Researcher: The target is the PTS cellobiose transporter subunit IIB from an unclassified Enterococcus.

Target sequence: MEKVVFIDRSTLAGSLIKIFARNIQMLSEDQISVTVLTPERLASYRFSQEKIVLVDPLLSLTDPMIHQTIPPRIKRLSFPAKHYSGMNTEGILELIQQA

Starting binder: SEEEIEKAAKKYSKKLKKAQKKFKVAAKIVLDDIKNKKIEQMVANIKILLFTLAEAIEIAEEAPEEIGELVVKIMKSVGKLLDKIEEEIEKAFN

Here is the predicted structure of the unmutated complex.
């Protein structure tokens, strides 16, 4: 089981990021575990064997220092805008698998 | 050169403001669909909204550092409006 982290701007259960997280876990048949964090939770989160962190692009654009709170040893990216807008779960799964 | 930098800053400021306007128009339409419970229209218009969102994000990511304060201001406004739409959907259908 691979572990990944998504960073979300929103506490709403129906946020785009949470929809992606649910869909990735379903599409991977639970072979990928997604932890969704807000920036506040990220600040105290202890990374261990997470493969990648994907950040809401709106957060990356409005708080560029957010990437600095992730340990340098952990790969980090923003969700690509086209995948984000198209709800392209398969594209995000591919990014995770290629990491 | 400084002239190329200033020209790029003006170009991207225009592009970003135009993208914000398109997003705001699309958001207003979706919010109206939610208020009036027009579910089929809402789903179609959300697709348009997400397209305008992606366009704004791509422009913002390409924008020169010289307009970074404008980028932050506009994209915070975009994010707040997206949050409002998500909140209104949850209220209307939960």
């Amino acid at each position: 089981m691979e572990k990944v982290v998504f960073i979300d701007r929103s506490t709403l259960a129906g946020s785009l990021i949470k929809i992606f997280a649910r869909n990735i876990q379903m599409l991977s048949e639970d072979q990928i575990s997604v932890t969704v964090l807000t920036p506040e939770r990220l600040a105290s989160y202890r990374f261990s064997q997470e493969k990648i962190v994907l950040v809401d692009p709106l957060l990356s654009l409005t708080d560029p220092m957010i990437h600095q709170t992730i340990p340098p040893r952990i790969k980090r990216l923003s969700f690509p805008a086209k995948h984000y807008s198209g709800m392209n779960t398969e594209g995000i799964l591919e990014l995770i698998q290629q990491a | 050169s400084e002239e190329e930098i200033e020209k790029a800053a003006k170009k991207y400021s225009k592009k970003l403001k135009k993208a914000q306007k398109k997003f705001k128009v699309a958001a207003k339409i979706v919010l109206d669909d939610i208020k009036n419970k027009k579910i089929e229209q809402m789903v179609a218009n959300i697709k348009i909204l997400l397209f305008t969102l992606a366009e704004a994000i791509e422009i913002a990511e390409e924008a020169p550092e010289e307009i970074g304060e404008l980028v932050v201001k506009i994209m915070k406004s975009v994010g707040k409006l997206l949050d409002k739409i998500e909140e209104e959907i949850e209220k209307a259908f939960n």

Modeller: All structures and binding outcomes here are computed, not measured.

Researcher: If Leu50Ile+Leu53Ile+Val72Leu were made in the binder, would binding suffer? Leu50 rests on target Ser85, Leu53 on Leu58 and Tyr84, and Val72 on Thr62.

Modeller: Yes, predicted binding suffers badly. No reliable complex emerges, so there are no contacts to interpret. Isoleucine branches close to the backbone and may fit helix 2 less well than leucine.

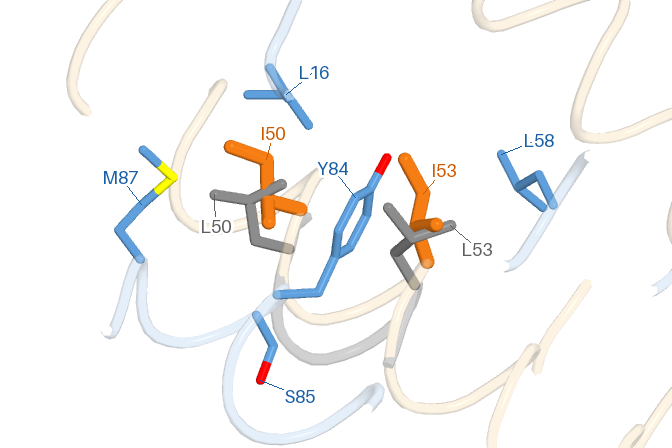
Leu50Ile+Leu53Ile near target Leu58, Tyr84 and Ser85, with old side chains gray, new ones orange and target residues blue. The close-ups each come from a single predicted structure, whose polar contacts are dashed; some don't hold up in repeat predictions, and the text doesn't count them.

Researcher: Leu53Phe+Glu58Asp+Lys76Arg: gain, loss, or wash? Besides Leu53's contacts, Glu58 lies against target Ala81 and Lys76 against Thr62.

Modeller: A large predicted loss. Phe53 and Arg76 keep those partners, but the shorter Asp58 hardly reaches Ala81, and binder Ile57 loses target Tyr84. The bulky ring may displace its neighbour.

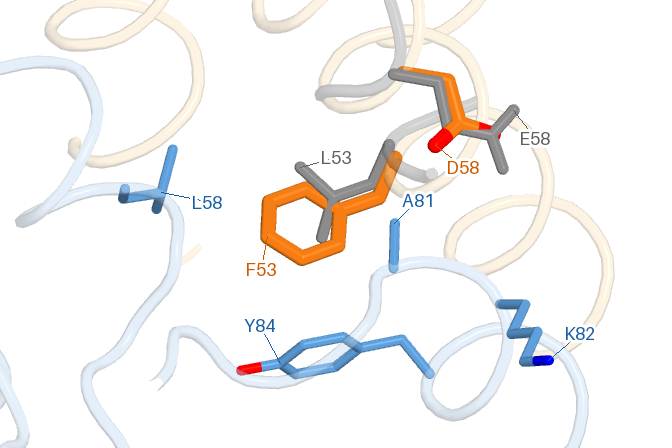
Leu53Phe+Glu58Asp beside target Leu58, Ala81 and Tyr84.

Researcher: Should Ala54Glu+Ile57Val+Glu58Met go into affinity maturation? Ala54 grazes target Ala81 and Ser85, Ile57 nestles among Pro57, Leu58, Ala81 and Tyr84, and Glu58 meets Ala81.

Modeller: No, it is expected to undermine binding severely. Glu54 reaches Lys82 and hydrogen-bonds to Ser85, but Val57 retains only Ala81, which Met58 scarcely meets. The new polar contact probably cannot repay the lost hydrophobic burial.

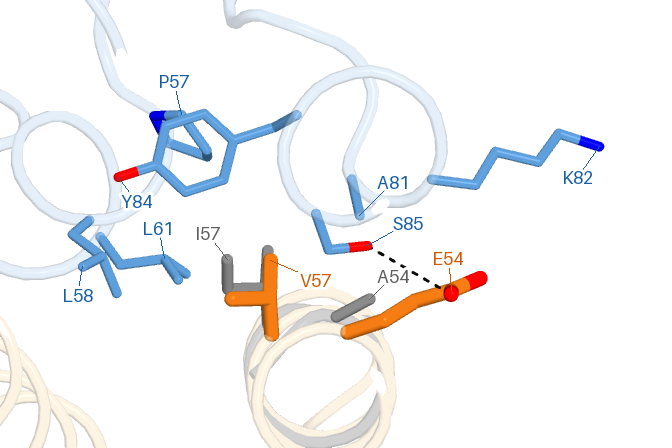
Ala54Glu+Ile57Val with target Pro57, Leu58, Ala81, Tyr84 and Ser85.

Researcher: How does binding shift, if at all, with Glu61Tyr+Lys76His? The original residues contact target Leu61 and Thr62, respectively.

Modeller: Sharply downward in the prediction, with no dependable binding arrangement. Rings may fit worse than flexible chains here, though contacts cannot confirm that.

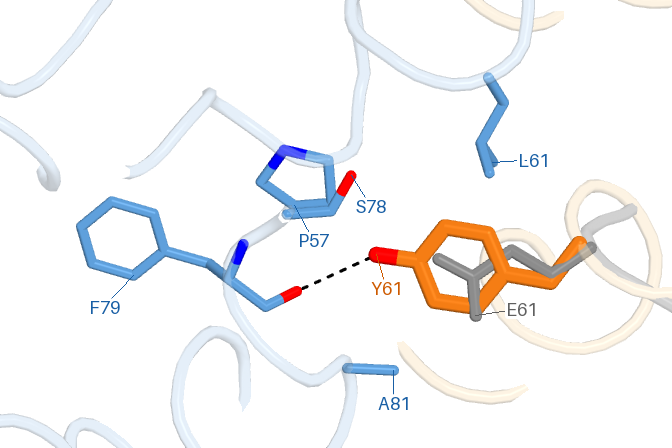
Glu61Tyr near target Pro57, Leu61 and Ala81.

Researcher: Does Leu53Ile+Gly79Asp strengthen or weaken the complex? Leu53 covers target Leu58 and Tyr84, while Gly79's backbone, in helix 3, hydrogen-bonds to Arg9.

Modeller: It weakens the modelled complex greatly. Asp79 and binder Glu86 form salt bridges with Arg9, yet Ile53 only skims Tyr84, and binder Val72 leaves Thr62. Poorer packing may outweigh the charge pairing, or a side chain at 79 may prevent close approach.

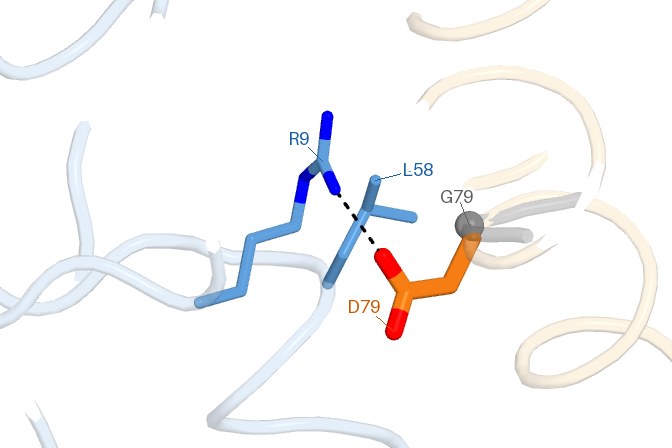
Gly79Asp beside target Arg9 and Leu58.

Researcher: Would binding suffer with Ala54Ile+Glu90Gln? Ala54 lightly touches target Ala81 and Ser85, and Glu90 brushes Leu12 and Ala13.

Modeller: Yes, predicted binding falls. Gln90 stays peripheral. Ile54 presses against Ala81, Lys82 and Ser85, but binder Leu53 trades target Leu58 for Ser85, and Glu58 loses Ala81. Extra bulk at 54 may nudge helix 2 out of place.

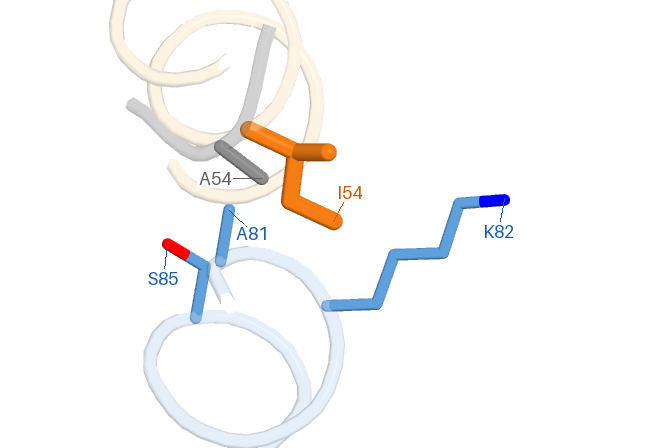
Ala54Ile against target Ala81, Lys82 and Ser85.

Researcher: Gain, loss, or wash for Asp32Glu+Met75Phe+Val78Ala? Asp32 has no lasting target contact, Met75 leans on target Leu61, and Val78 skims Leu58.

Modeller: A heavy computed loss. Their partners stay the same, and helix 3 gains contacts with target Leu12 and Leu61, but binder Leu53 loses Tyr84 and Glu61 loses Leu61. Rigid phenylalanine and the space left by alanine may reseat the helices.

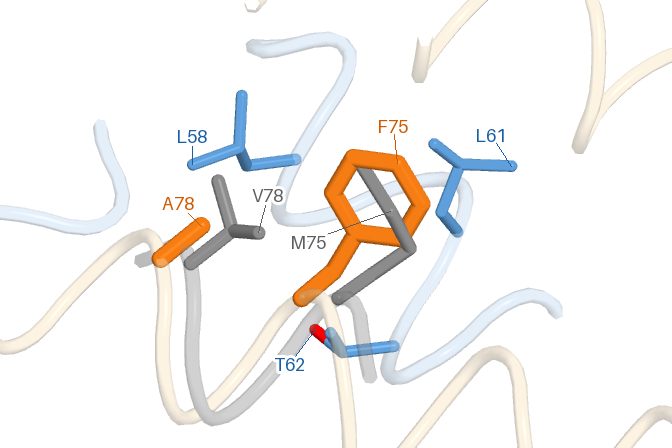
Met75Phe+Val78Ala near target Leu58, Leu61 and Thr62.

Researcher: Does Ala26Gln+Val72Ala+Glu86Gln belong in affinity maturation? Ala26 is off the interface, Val72 meets target Thr62, and Glu86 grazes Ser10, Leu12, Ser15 and Leu16.

Modeller: Yes, it boosts predicted binding and becomes the working design. Gln26 stays away, Ala72 keeps Thr62, and Gln86 remains marginal. Binder Asp83 and Glu87 settle onto target Leu12, although Leu53, Glu58 and Lys76 lose contacts. Removing a charge near target leucines may help, but the contacts give no clear explanation.

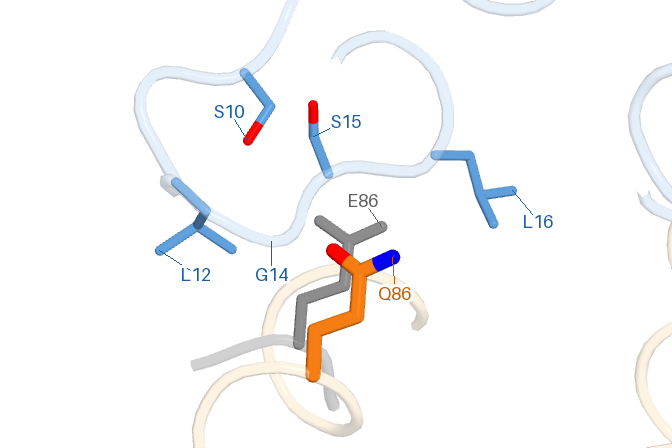
Glu86Gln near target Ser10, Leu12, Ser15 and Leu16.

Researcher: Which way does binding shift with Ile39Lys+Ile46Tyr? Neither helix 2 isoleucine consistently touches the target.

Modeller: Upward, by prediction, so the working design takes both. Lys39 makes no steady contact and Tyr46 just reaches target Leu16. Binder Leu53 regains target Leu58, Glu58 regains Ala81, and Leu50's backbone hydrogen-bonds to Ser85, while Ala72 and Asp83 lose packing. The benefit may be indirect, through better seating of helix 2.

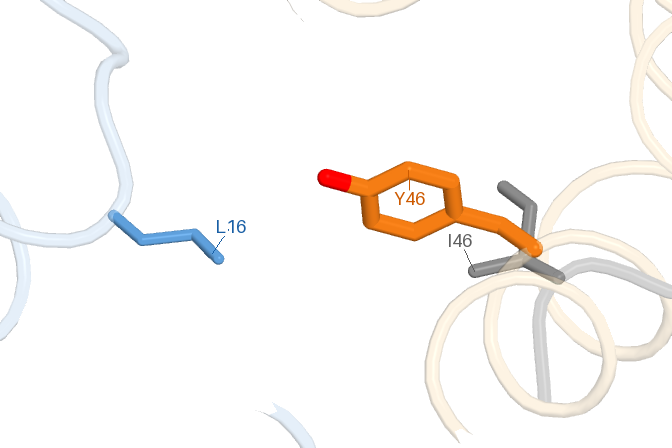
Ile46Tyr beside target Leu16.

Researcher: Is the complex stronger or weaker with Glu58Asp+Glu61Asp+Glu87Ile? These glutamates rest against target Ala81, Leu61 and Leu12, respectively.

Modeller: Much weaker in the model. Ile87 keeps Leu12, but both aspartates almost lose their partners. Their charge is unchanged, which suggests that glutamate's extra methylene provides useful packing.

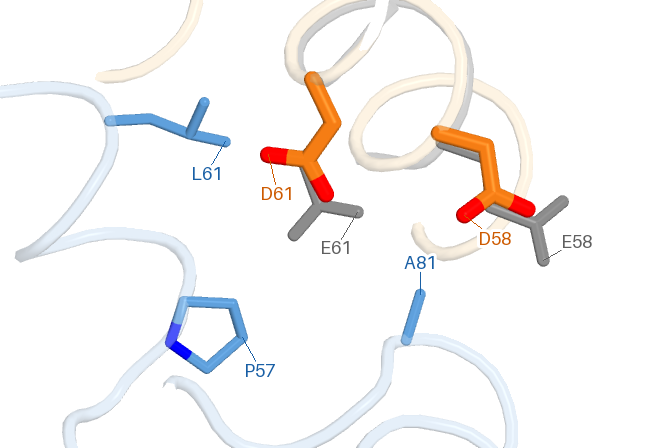
Glu58Asp+Glu61Asp near target Pro57, Leu61 and Ala81.

Researcher: If Ala60Asn+Glu61Lys+Glu87Phe were made, would binding suffer? Ala60 and Glu61 both contact target Leu61, and Glu87 contacts Leu12.

Modeller: Yes, considerably, according to the prediction. Asn60 still meets Leu61, but Lys61 and Phe87 have no stable partner, and binder Ala54's backbone loses a hydrogen bond to Ser85. A polar amide probably suits that leucine poorly, and length alone seems insufficient at 61.

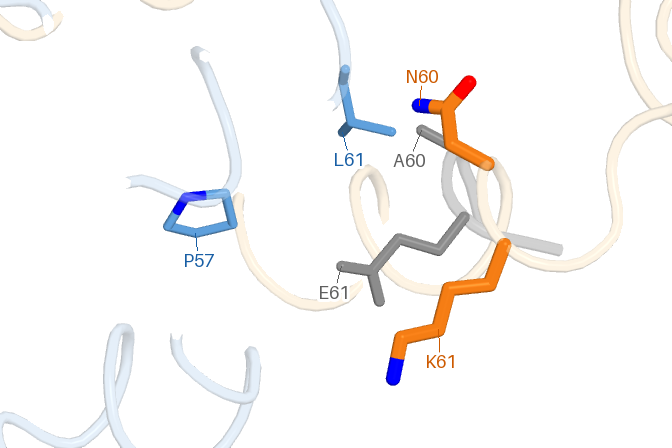
Ala60Asn+Glu61Lys beside target Pro57 and Leu61.

Researcher: A quick check on Glu61Met+Gly79Leu+Glu90Lys: gain, loss, or wash? Glu61 touches target Leu61, Gly79's backbone bonds to Arg9, and Glu90 brushes Gly14.

Modeller: A large predicted loss, without a trustworthy docked structure. Leucine may crowd Arg9 where glycine leaves room, though the other mutations could contribute.

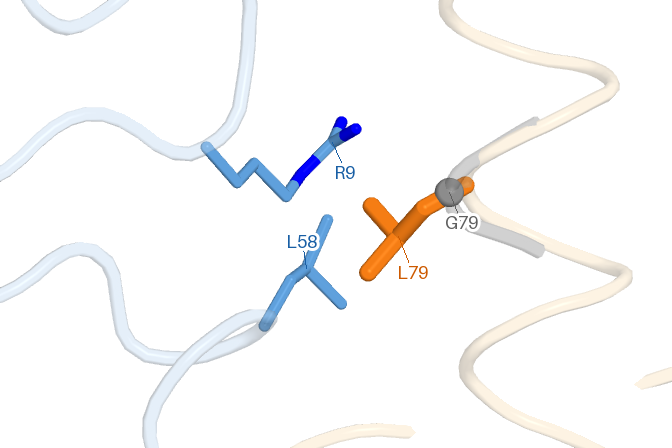
Gly79Leu superimposed on the working design's pose, with target Arg9 and Leu58.

Researcher: Should Leu50Gln+Val71Ile+Lys76Asp go forward? Leu50 lies against target Ser85 and bonds to it through its backbone, while Val71 grazes Leu61 and Lys76 grazes Thr62.

Modeller: Yes, expected binding improves, and this candidate becomes the working design. Gln50 keeps those interactions and adds a hydrogen bond to Ser85's backbone. The larger Ile71 rests firmly on Leu61, and Asp76 stays marginal. Binder Leu53 swaps target Leu58 for Ser85, while Ala54 meets Lys82 but loses its hydrogen bond. The amide and the added hydrophobic packing plausibly help, though neither is tested alone.

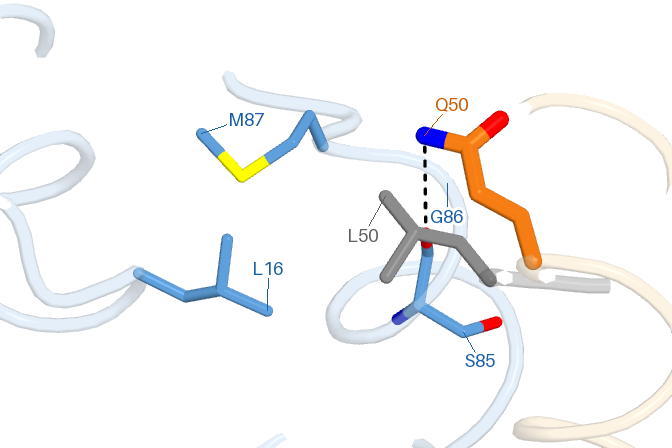
Leu50Gln beside target Ser85, Gly86 and Met87.

Researcher: How does Leu53Asn+Glu58Pro shift binding? Leu53 now contacts target Tyr84 and Ser85, and Glu58 contacts Ala81 and Lys82.

Modeller: Steeply downward in the prediction, with no credible bound pose. Asparagine removes hydrophobic surface, and proline, lacking a backbone NH, probably disrupts helix 2.

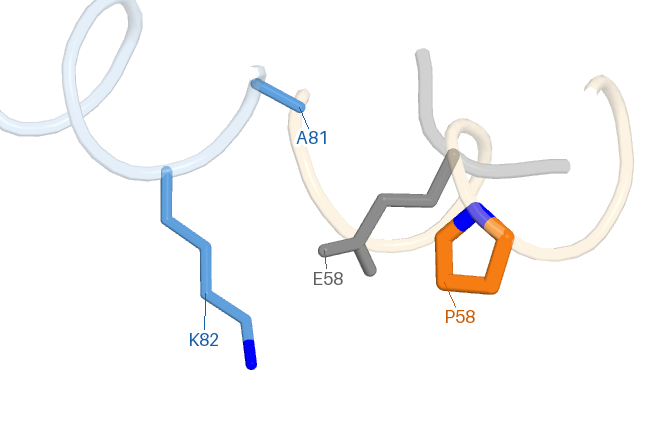
Glu58Pro superimposed on the working design's pose, with target Ala81 and Lys82.

Researcher: Does Gln50Tyr+Glu58Gln+Ile71Leu strengthen or weaken the complex? Gln50 hydrogen-bonds to target Ser85, Glu58 meets Ala81 and Lys82, and Ile71 meets Leu61.

Modeller: It weakens predicted binding markedly. Tyr50 spreads across Ser85, Gly86 and Met87 without the hydrogen bonds. Leu71 keeps Leu61, but Gln58 only skims Ala81, and binder Ala54 and Met75 lose contacts. Broader coverage seems a poor substitute for the hydrogen bonds, and neutralizing Glu58 may remove an attraction to Lys82.

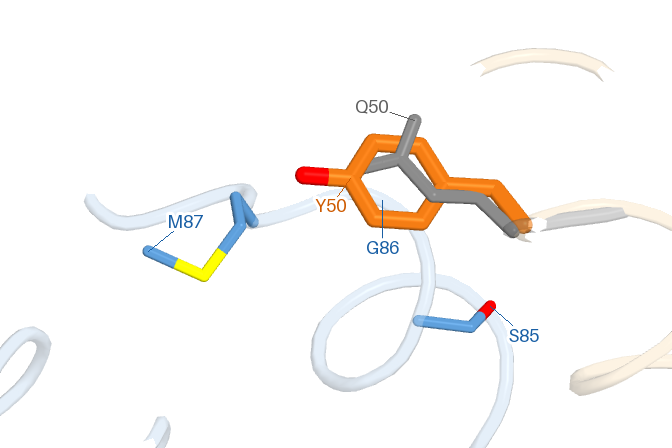
Gln50Tyr against target Ser85, Gly86 and Met87.

Researcher: Would binding suffer with Asp83Gln+Glu87Ser? Asp83 forms a salt bridge with target Arg9, hydrogen-bonds to Ser10 and touches Leu12, which Glu87 brushes.

Modeller: Yes, modelled binding declines. Gln83 keeps only Leu12, Ser87 loses touch, and binder Gly79's bond to Arg9 disappears. Binder Asp76 pairs with Arg9 instead, apparently without making up for the carboxylate at 83.

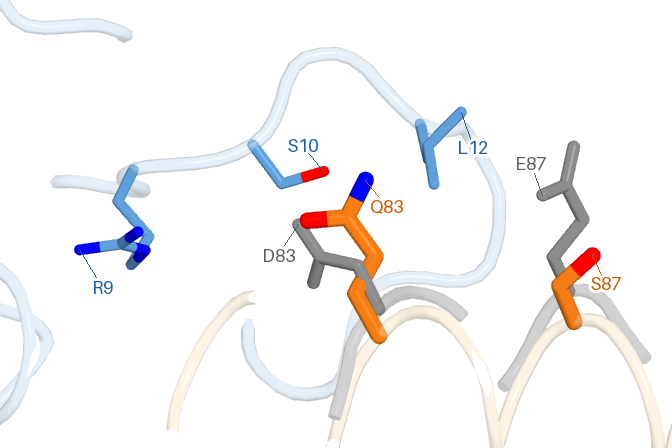
Asp83Gln+Glu87Ser near target Arg9, Ser10 and Leu12.

Researcher: Which design is best overall?

Modeller: The working design, which combines Ala26Gln+Val72Ala+Glu86Gln, Ile39Lys+Ile46Tyr and Leu50Gln+Val71Ile+Lys76Asp. Its interface is confidently modelled, and its predicted binding is far better than the starting binder's.

Final sequence: SEEEIEKAAKKYSKKLKKAQKKFKVQAKIVLDDIKNKKKEQMVANYKILQFTLAEAIEIAEEAPEEIGELIAKIMDSVGKLLDKIQEEIEKAFN

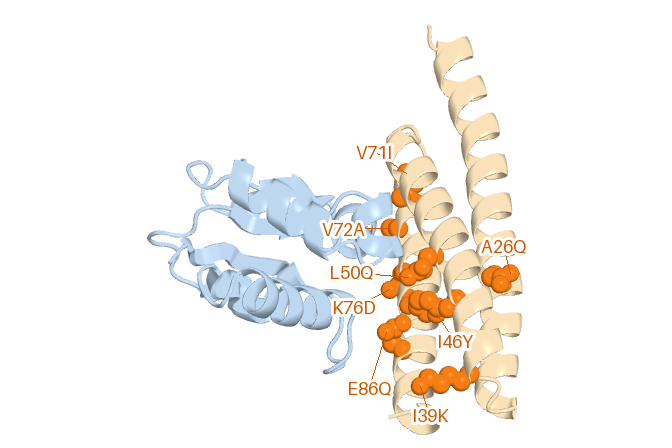
The final complex, with the target pale blue, the binder pale orange and side chains that differ from the start as orange spheres.

Researcher: What does this target want from a binder?

Modeller: The predictions favor a closely fitted hydrophobic centre with polar anchors around it. On helix 2, that means Leu53 against target Tyr84 and Ile57 among Pro57, Leu58, Ala81 and Tyr84. Small alanines at 54 and 60 and full-length glutamates at 58 and 61 flank them, and Gln50 hydrogen-bonds to target Ser85. On helix 3, Ile71 and Met75 cover target Leu61, Ala72 meets Thr62, Gly79 leaves room for Arg9, and Asp83 engages Arg9 and Ser10.

They disfavor rings at 50, 53, 61 or 75, shorter side chains at 57, 58 or 61, added bulk at 54 or 79, proline within helix 2, and losing the charge at 83. Every candidate changes several residues, so these preferences are inferences from combinations.